The target is a bacterial DUF503 domain-containing protein: MGSSVFEVGDARLSDWTSRRRAATPPETKAVHVGTLEVGLAVHAAQSLKDRRRSVESLKRRIRNTFNAAVADLDDDPVPGRARIGVSCVSNDPRRLDAQMRAILEFIERVHLDLEVTDDAIEIIHL

The starting binder is a nanobody, numbered sequentially along its chain: QVQLQESGGGLVQAGGSLRLSCAVSGSIFGIKGNGWYRQAPGKQREFVASIDSGDDKLYRDSVKGRFTISRDNAKNTVYLQMNSLKPEDTAVYYCNALILTEADPQFPDEYWGQGTQVTVSS

In silico complex, binder last:
């Protein structure tokens, strides 16, 4: 009678292999992650319900238009303000930077109830 | 190579209606979204309406209930039905689209039409 039990929490995961160089392909292409962090003023929001409506609409539109990952970044949301994060992946960092900027421009132009108060774009080479 | 062509503008009396069309031509992989914008003399271009690939629509508050955006995916054409027109709707109307092409099938680029004049007389 045998059972195969894989135990996590000992050193075997780090001891049994050389570093997983399979995550470093022989080609020159690499994974890049673009991130966009956006602070928003939510105009005329008097309640968390008003804020949720506007922010959820924006997140859905970004996903539909750009096929990007989008999340709320607020731990303690208040009416009138929101913060969202957006990410994309690509093997082309310059095109990825252009895409994150295009998403920012989209946010600035298509929502009359939201105003961008600050933004940060980063391209992360993995 | 990708081109957007607006049509349907013109002169109309206040209270009247116009229907704008924007046809996308060229080698495209898909349209992710369409929008209508307008610019009156001496003013900045402003948002009017949009529709995304999920059929979500958005309107400027001042046109809600009077304007309707729609699209015909078979014709790669987006429409703006403008009813109950007012003199303050007078502007050059521009369409745009976020389009995936074969050259860049992962990330859409933004394309604009040349504009069509809408003039609403009182």
């Amino acid at each position: 009678m045998g059972s195969s039990v894989f135990e996590v929490g000992d050193a075997r995961l780090s001891d049994w292999t050389s570093r997983r160089r399979a995550a470093t392909p022989p080609e020159t292409k690499a994974v890049h992650v673009g991130t966009l962090e956006v602070g928003l003023a939510v105009h005329a929001a008097q309640s968390l319900k008003d804020r949720r409506r506007s922010v959820e609409s924006l997140k859905r539109r970004i996903r539909n238009t750009f096929n990007a990952a989008v999340a709320d970044l607020d731990d303690d949301p208040v009416p009138g303000r929101a913060r969202i994060g957006v990410s994309c992946v690509s093997n082309d960092p310059r095109r990825l930077d252009a895409q994150m900027r295009a998403i920012l421009e989209f946010i600035e132009r298509v929502h009359l109830d939201l105003e961008v108060t600050d933004d940060a774009i980063e391209i992360i080479h993995l | 190579q990708v081109q957007l062509q607006e049509s349907g503008g013109g002169l109309v009396q206040a209270g009247g209606s116009l229907r704008l069309s924007c046809a996308v031509s060229g080698s495209i992989f898909g349209i992710k979204g369409n929008g209508w914008y307008r610019q009156a003399p001496g003013k900045q271009r402003e948002f009017v309406a949009s529709i995304d690939s999920g059929d979500d629509k958005l309107y400027r508050d001042s046109v809600k209930g009077r304007f309707t955006i729609s699209r015909d995916n078979a014709k790669n054409t987006v429409y703006l039905q403008m009813n109950s027109l007012k003199p303050e709707d007078t502007a050059v109307y521009y369409c745009n689209a976020l389009i995936l092409t074969e050259a860049d099938p992962q990330f859409p680029d933004e394309y604009w039409g040349q504009g069509t004049q809408v003039t609403v007389s009182s």

All structures and binding changes here are computed predictions, and none has been confirmed by measurement.

Problem: Is the N34M+Y59T variant predicted to bind less well than the starting nanobody?

Solution: No, better, and it becomes the template for further mutations. Neither position 34 in CDR1 nor 59 in CDR2 steadily touches the target, before or after. Binder L58 gains packing against target V110, so the benefit may be indirect.

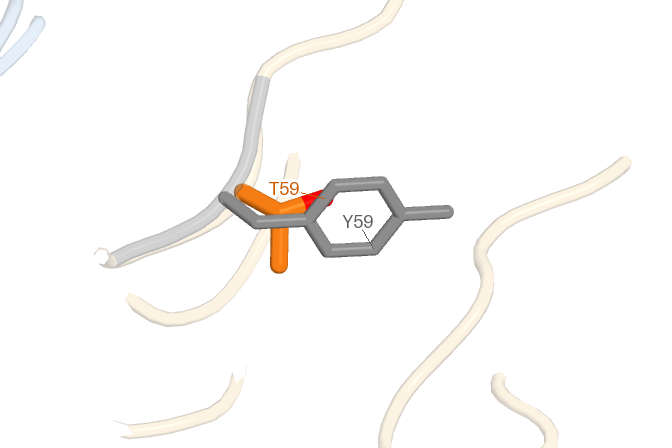
Y59T, with the old side chain gray and the new orange; target residues, blue in other close-ups, are too distant to appear. In every panel, a dashed line is a polar contact in that particular model; only those that persist from model to model count as bonds in the text.

Problem: If the template acquires L58R+F107G, which way does predicted binding move?

Solution: Sharply downward, and the template stays. In CDR2, L58 lies against target R61, V110 and L112, while F107 in CDR3 packs against target C88, S90, R95, L96 and Q99. The variant cannot be placed reliably. Arginine may repel target R61, and glycine removes a large packing surface.

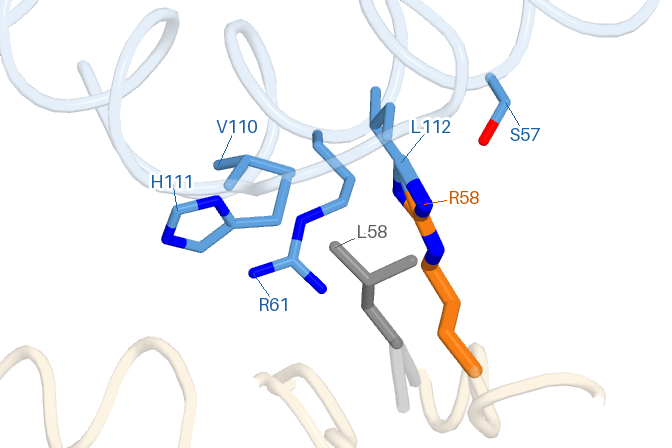
L58R beside target R61, V110, H111 and L112.

Problem: With D52F+D56P+L98F, would the binder be expected to hold on more firmly?

Solution: No, less firmly, so these mutations are dropped. In CDR2, F52 trades a hydrogen bond to target N64 for packing against R61, T65 and F106, and P56 loses the salt bridge to target R60 and another bond to N64. In CDR3, F98 reaches target T65 and F106 as well as F66. The polar losses may outweigh the added packing, even though binder D55 picks up salt bridges.

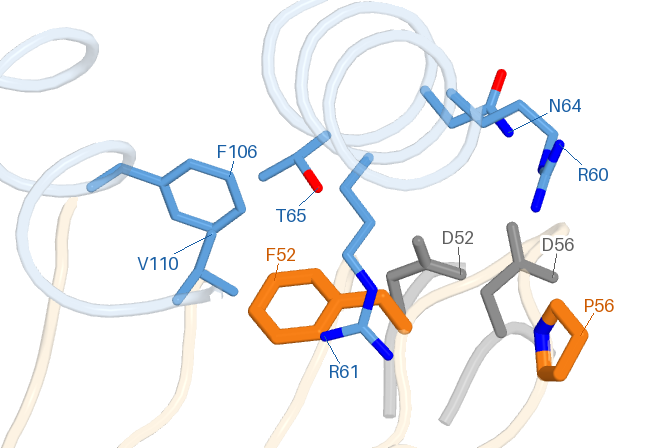
D52F+D56P near target R60, R61, N64, T65 and F106.

Problem: Were the binder to carry G54P+D56K, how would it fare against the template?

Solution: Far worse, by prediction, and no dependable complex emerges. Binder G54 only grazes target N64, but proline could distort CDR2 there. Lysine at 56 would put a positive charge where aspartate pairs with target R60.

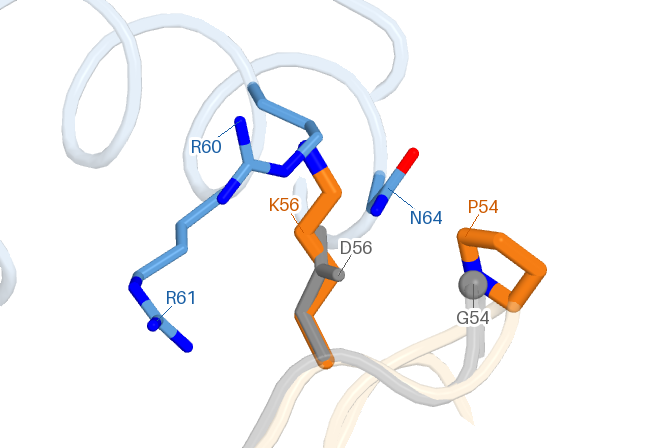
G54P+D56K laid onto the template's pose, with target R60, R61 and N64.

Problem: Is predicted binding lower or higher after K32P+D104V?

Solution: Much lower, and the binder's placement becomes uncertain. In the template, K32 of CDR1 rests on target T65, and D104 of CDR3 forms a salt bridge with target R95. Valine cannot keep that bridge, and proline may bend CDR1.

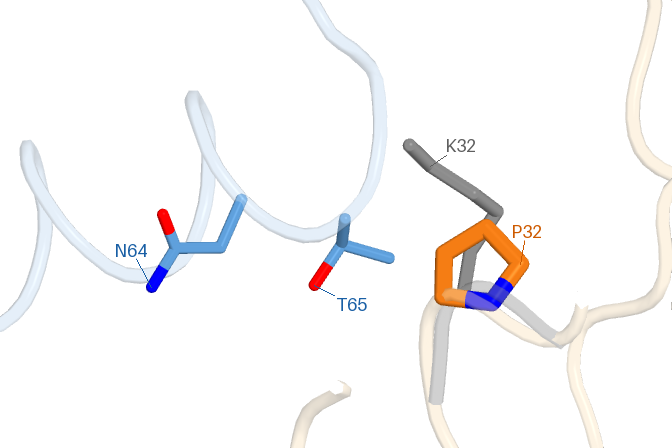
K32P laid onto the template's pose, near target N64 and T65.

Problem: Is the S53E+G54D variant predicted to bind less well than the template?

Solution: Yes, far less well, with no trustworthy pose. Binder S53 hydrogen-bonds to the backbone of target N64, with G54 alongside. Two larger, acidic residues may crowd this close approach and repel the aspartates already in CDR2.

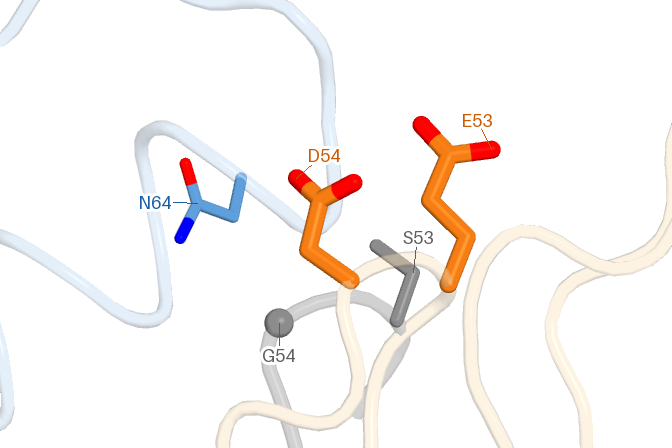
S53E+G54D beside target N64.

Problem: Suppose the template acquires G54H+L98Y+P108S. Where does computed binding go?

Solution: Steeply downward. Binder L98 touches target F66, while G54 and P108 only brush the target. Replacing glycine and proline could reshape both CDR2 and CDR3, but without a reliable structure the cause stays open.

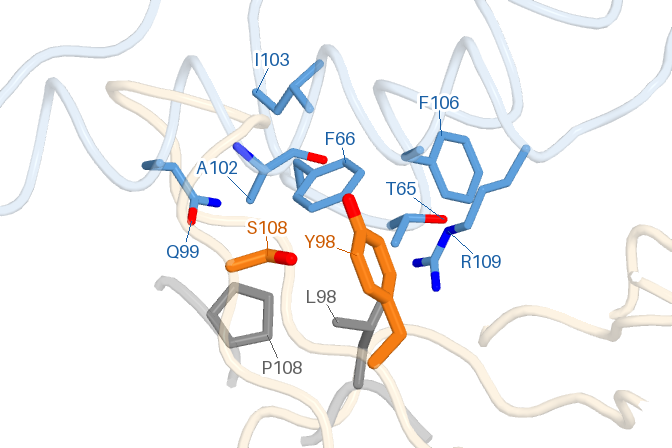
L98Y+P108S laid onto the template's pose, near target T65, F66, Q99 and F106.

Problem: Would L98M+D104W+E110D give a firmer predicted hold?

Solution: No, about as firm as before, and the template is kept. The pose shifts: M98 meets target F106 instead of F66, and the shorter D110 loses the salt bridge to target R109. W104 gives up its bridge too, but packs against target S90, R95, L96 and Q99 and hydrogen-bonds to R95 and Q99. These gains and losses in CDR3 plausibly cancel.

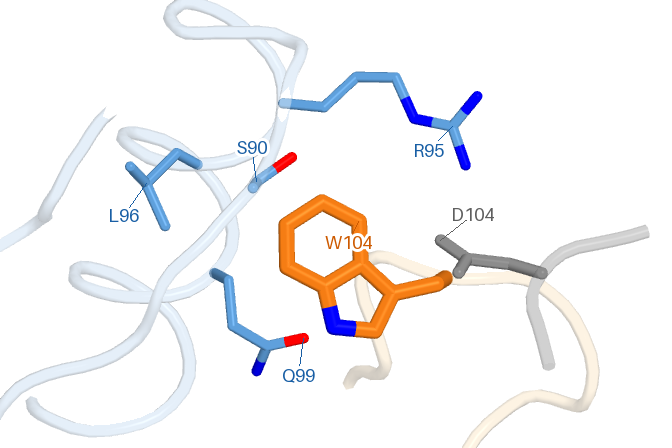
D104W with target S90, R95, L96 and Q99.

Problem: How would a binder carrying D52Y+F107L+D109G compare with the template?

Solution: It is predicted to do worse. Y52 packs against target R61 and F106 but loses the hydrogen bond to N64. L107 touches target F66, Q99 and A102, leaving most of the patch that phenylalanine covers, and G109 forfeits a salt bridge to target R95. Any of these losses could matter.

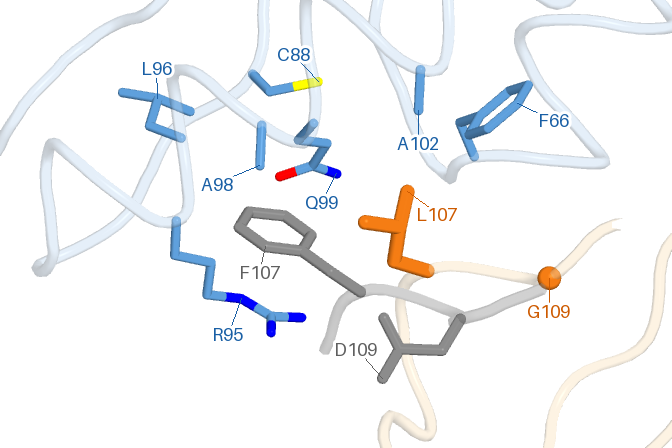
F107L+D109G near target F66, R95, Q99 and A102.

Problem: After I28V+T59Y+L98F, is modelled binding lower or higher?

Solution: Higher, and this variant is the new template. Position 28 in CDR1 and the restored Y59 make no lasting target contact. Where L98 touches only target F66, F98 spans T65, F66 and F106. An aromatic ring meeting two others is the likeliest explanation, though the mutation is not tested alone.

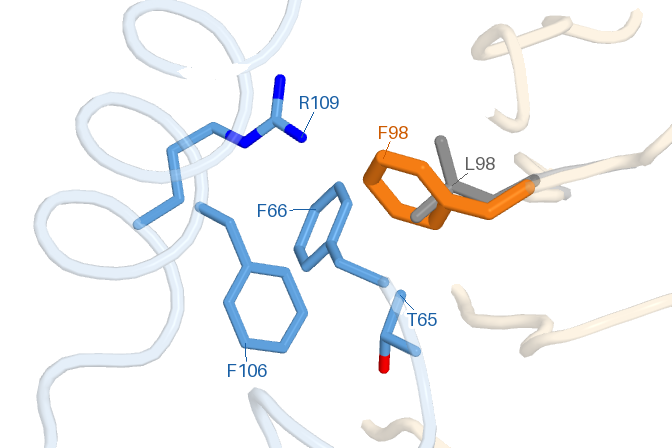
L98F with target T65, F66 and F106.

Problem: Is the F98L+A103G variant expected to bind less well than this template?

Solution: Yes, less well. L98 keeps target T65 and F106 but loses F66, which again suggests that the ring fills this site better. Binder position 103 has no steady contact either way, although glycine might loosen CDR3.

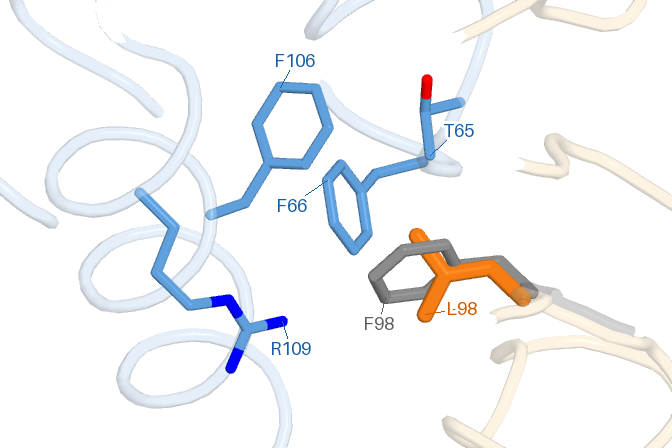
F98L with target T65, F66 and F106.

Problem: If the template takes on D104W+F107N, which way does predicted binding move?

Solution: Far downward, leaving the pose unresolved. The mutations remove a salt-bridge partner of target R95 and the ring that packs around target L96. Since W104 is tolerated in an earlier combination, suspicion falls on the small, polar N107.

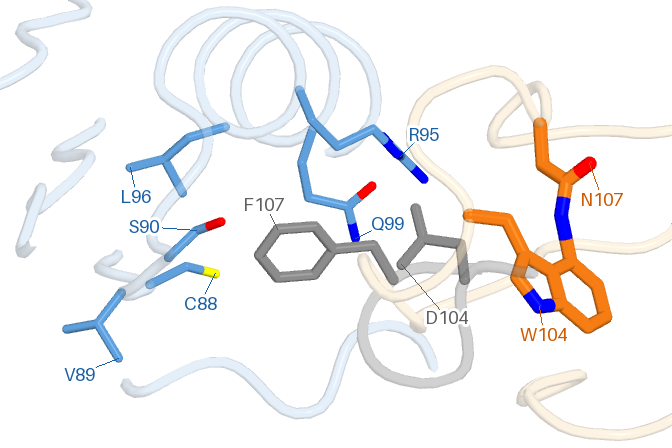
D104W+F107N laid onto the template's pose, with target C88, S90, R95, L96 and Q99.

Problem: Given S53R+L58I+Y59F, would the modelled binder grip more firmly?

Solution: No, less firmly. R53 loses serine's hydrogen bond to the backbone of target N64. I58 keeps target R61 but not V110 or L112, perhaps because it branches differently from leucine, and F59 makes no steady contact. New bonds from binder S50 and D52 to target R61 apparently do not compensate.

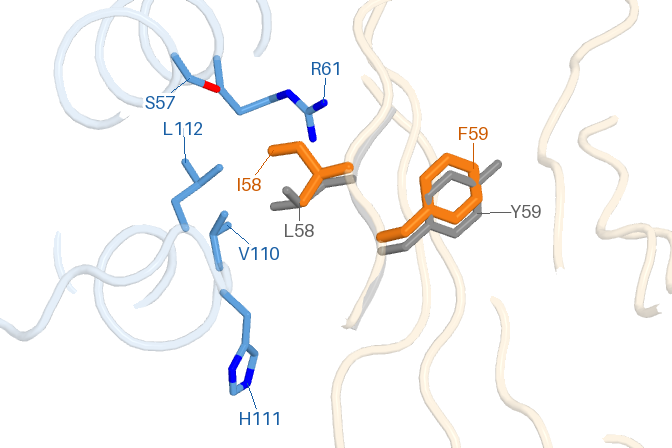
L58I+Y59F near target R61, V110 and L112.

Problem: Were the binder to carry K32H+D109E+E110W, how would it fare?

Solution: Much worse than the template, by prediction, with no credible pose. Template residues D109 and E110 pair with target R95 and R109, respectively. Tryptophan removes one charge, and the longer glutamate may misplace the other, while H32 could disturb packing against target T65.

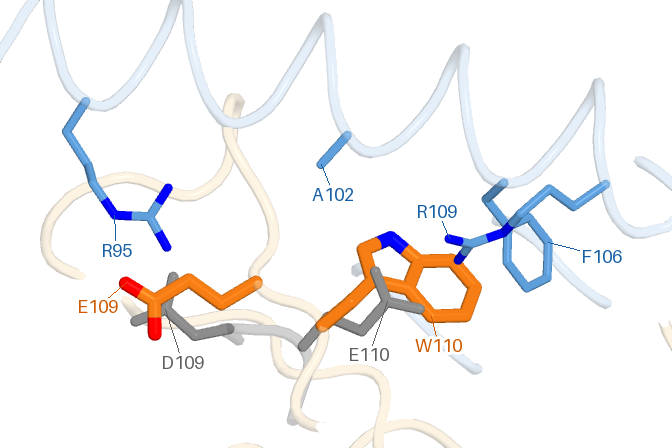
D109E+E110W laid onto the template's pose, near target R95, F106 and R109.

Problem: Is computed binding lower or higher after D56Q+K57W+F107D?

Solution: Far lower, and the complex cannot be modelled with confidence. Q56 lacks the charge to pair with target R60, and W57 adds bulk where the binder's backbone bonds to target R61. D107 puts a charge in place of a broadly packed ring, which is probably costly even with target R95 nearby.

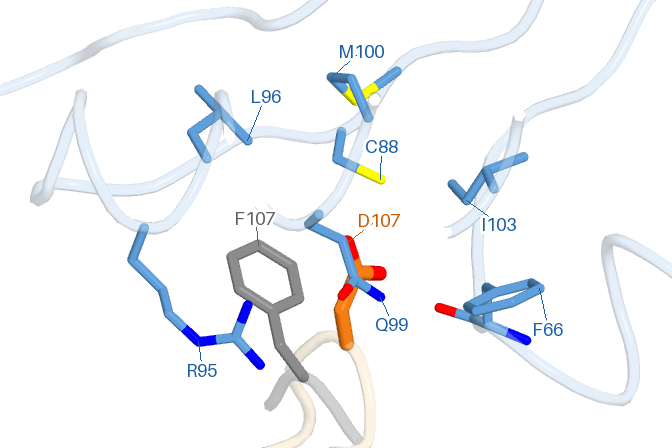
F107D laid onto the template's pose, among target C88, R95, L96 and Q99.

Problem: Is the K57I+P105R variant predicted to bind less well than the template?

Solution: No, better, and it becomes the template. I57 in CDR2 loses the backbone hydrogen bond to target R61 and now only skims it, while position 105 in CDR3 has no steady contact before or after. Binder P108 gains packing against target F66, but other contacts disappear, so the interface does not readily explain the gain.

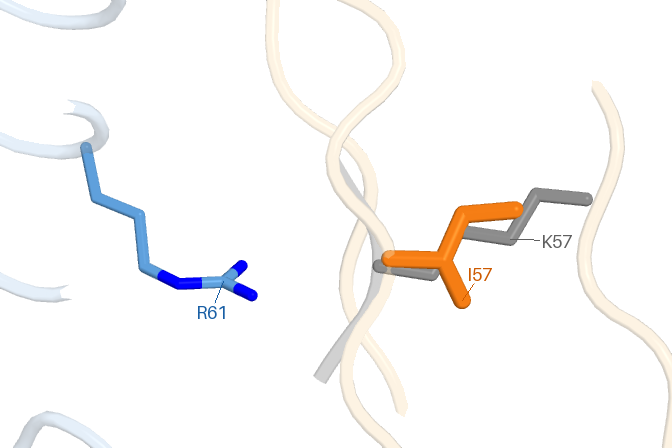
K57I beside target R61.

Problem: If this template acquires M34N+I57L+F98L, where does predicted binding go?

Solution: Sharply downward, so the template stands. L57 regains the backbone bond to target R61, but L98 keeps only target T65, losing F66 and F106, and binder F107 loses target C88. Reduced aromatic packing probably contributes. Position 34 still makes no steady contact, so any part it plays is unexplained.

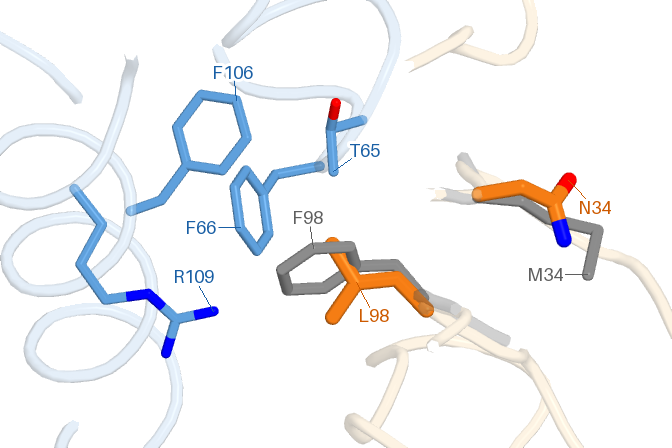
M34N+F98L with target T65, F66 and F106.

The best design overall carries I28V+N34M+K57I+L98F+P105R and is predicted to bind far better than the start: QVQLQESGGGLVQAGGSLRLSCAVSGSVFGIKGMGWYRQAPGKQREFVASIDSGDDILYRDSVKGRFTISRDNAKNTVYLQMNSLKPEDTAVYYCNAFILTEADRQFPDEYWGQGTQVTVSS

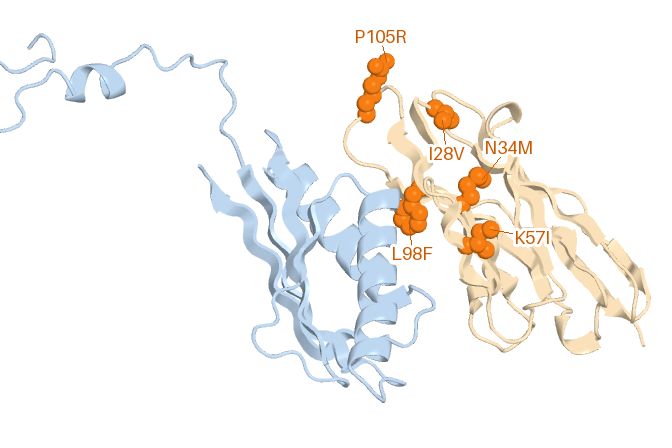
The final complex, with the target pale blue, the binder pale orange and side chains that differ from the start as orange spheres.

What does this target want from a binder? Because the mutations come in groups, each preference is an inference. In CDR3, the predictions favor two aromatic rings: F98 against target T65, F66 and F106, and F107 against target C88, S90, R95, L96 and Q99. They also favor acids facing the target's arginines, with binder D104 and D109 at R95 and binder E110 at R109, although new packing may offset losing the bridges from 104 and 110.

In CDR2, they favor small polar residues, D52, S53 and D56, around target N64, with D56 also pairing with target R60. Glycine is preferred at 54, and leucine at 58 against target R61, H111 and L112. In CDR1, K32 stays against target T65. The predictions argue against bulk or proline at binder positions 52 to 54 and 56, positive charge facing target R60 or R61, and smaller or polar replacements for F107.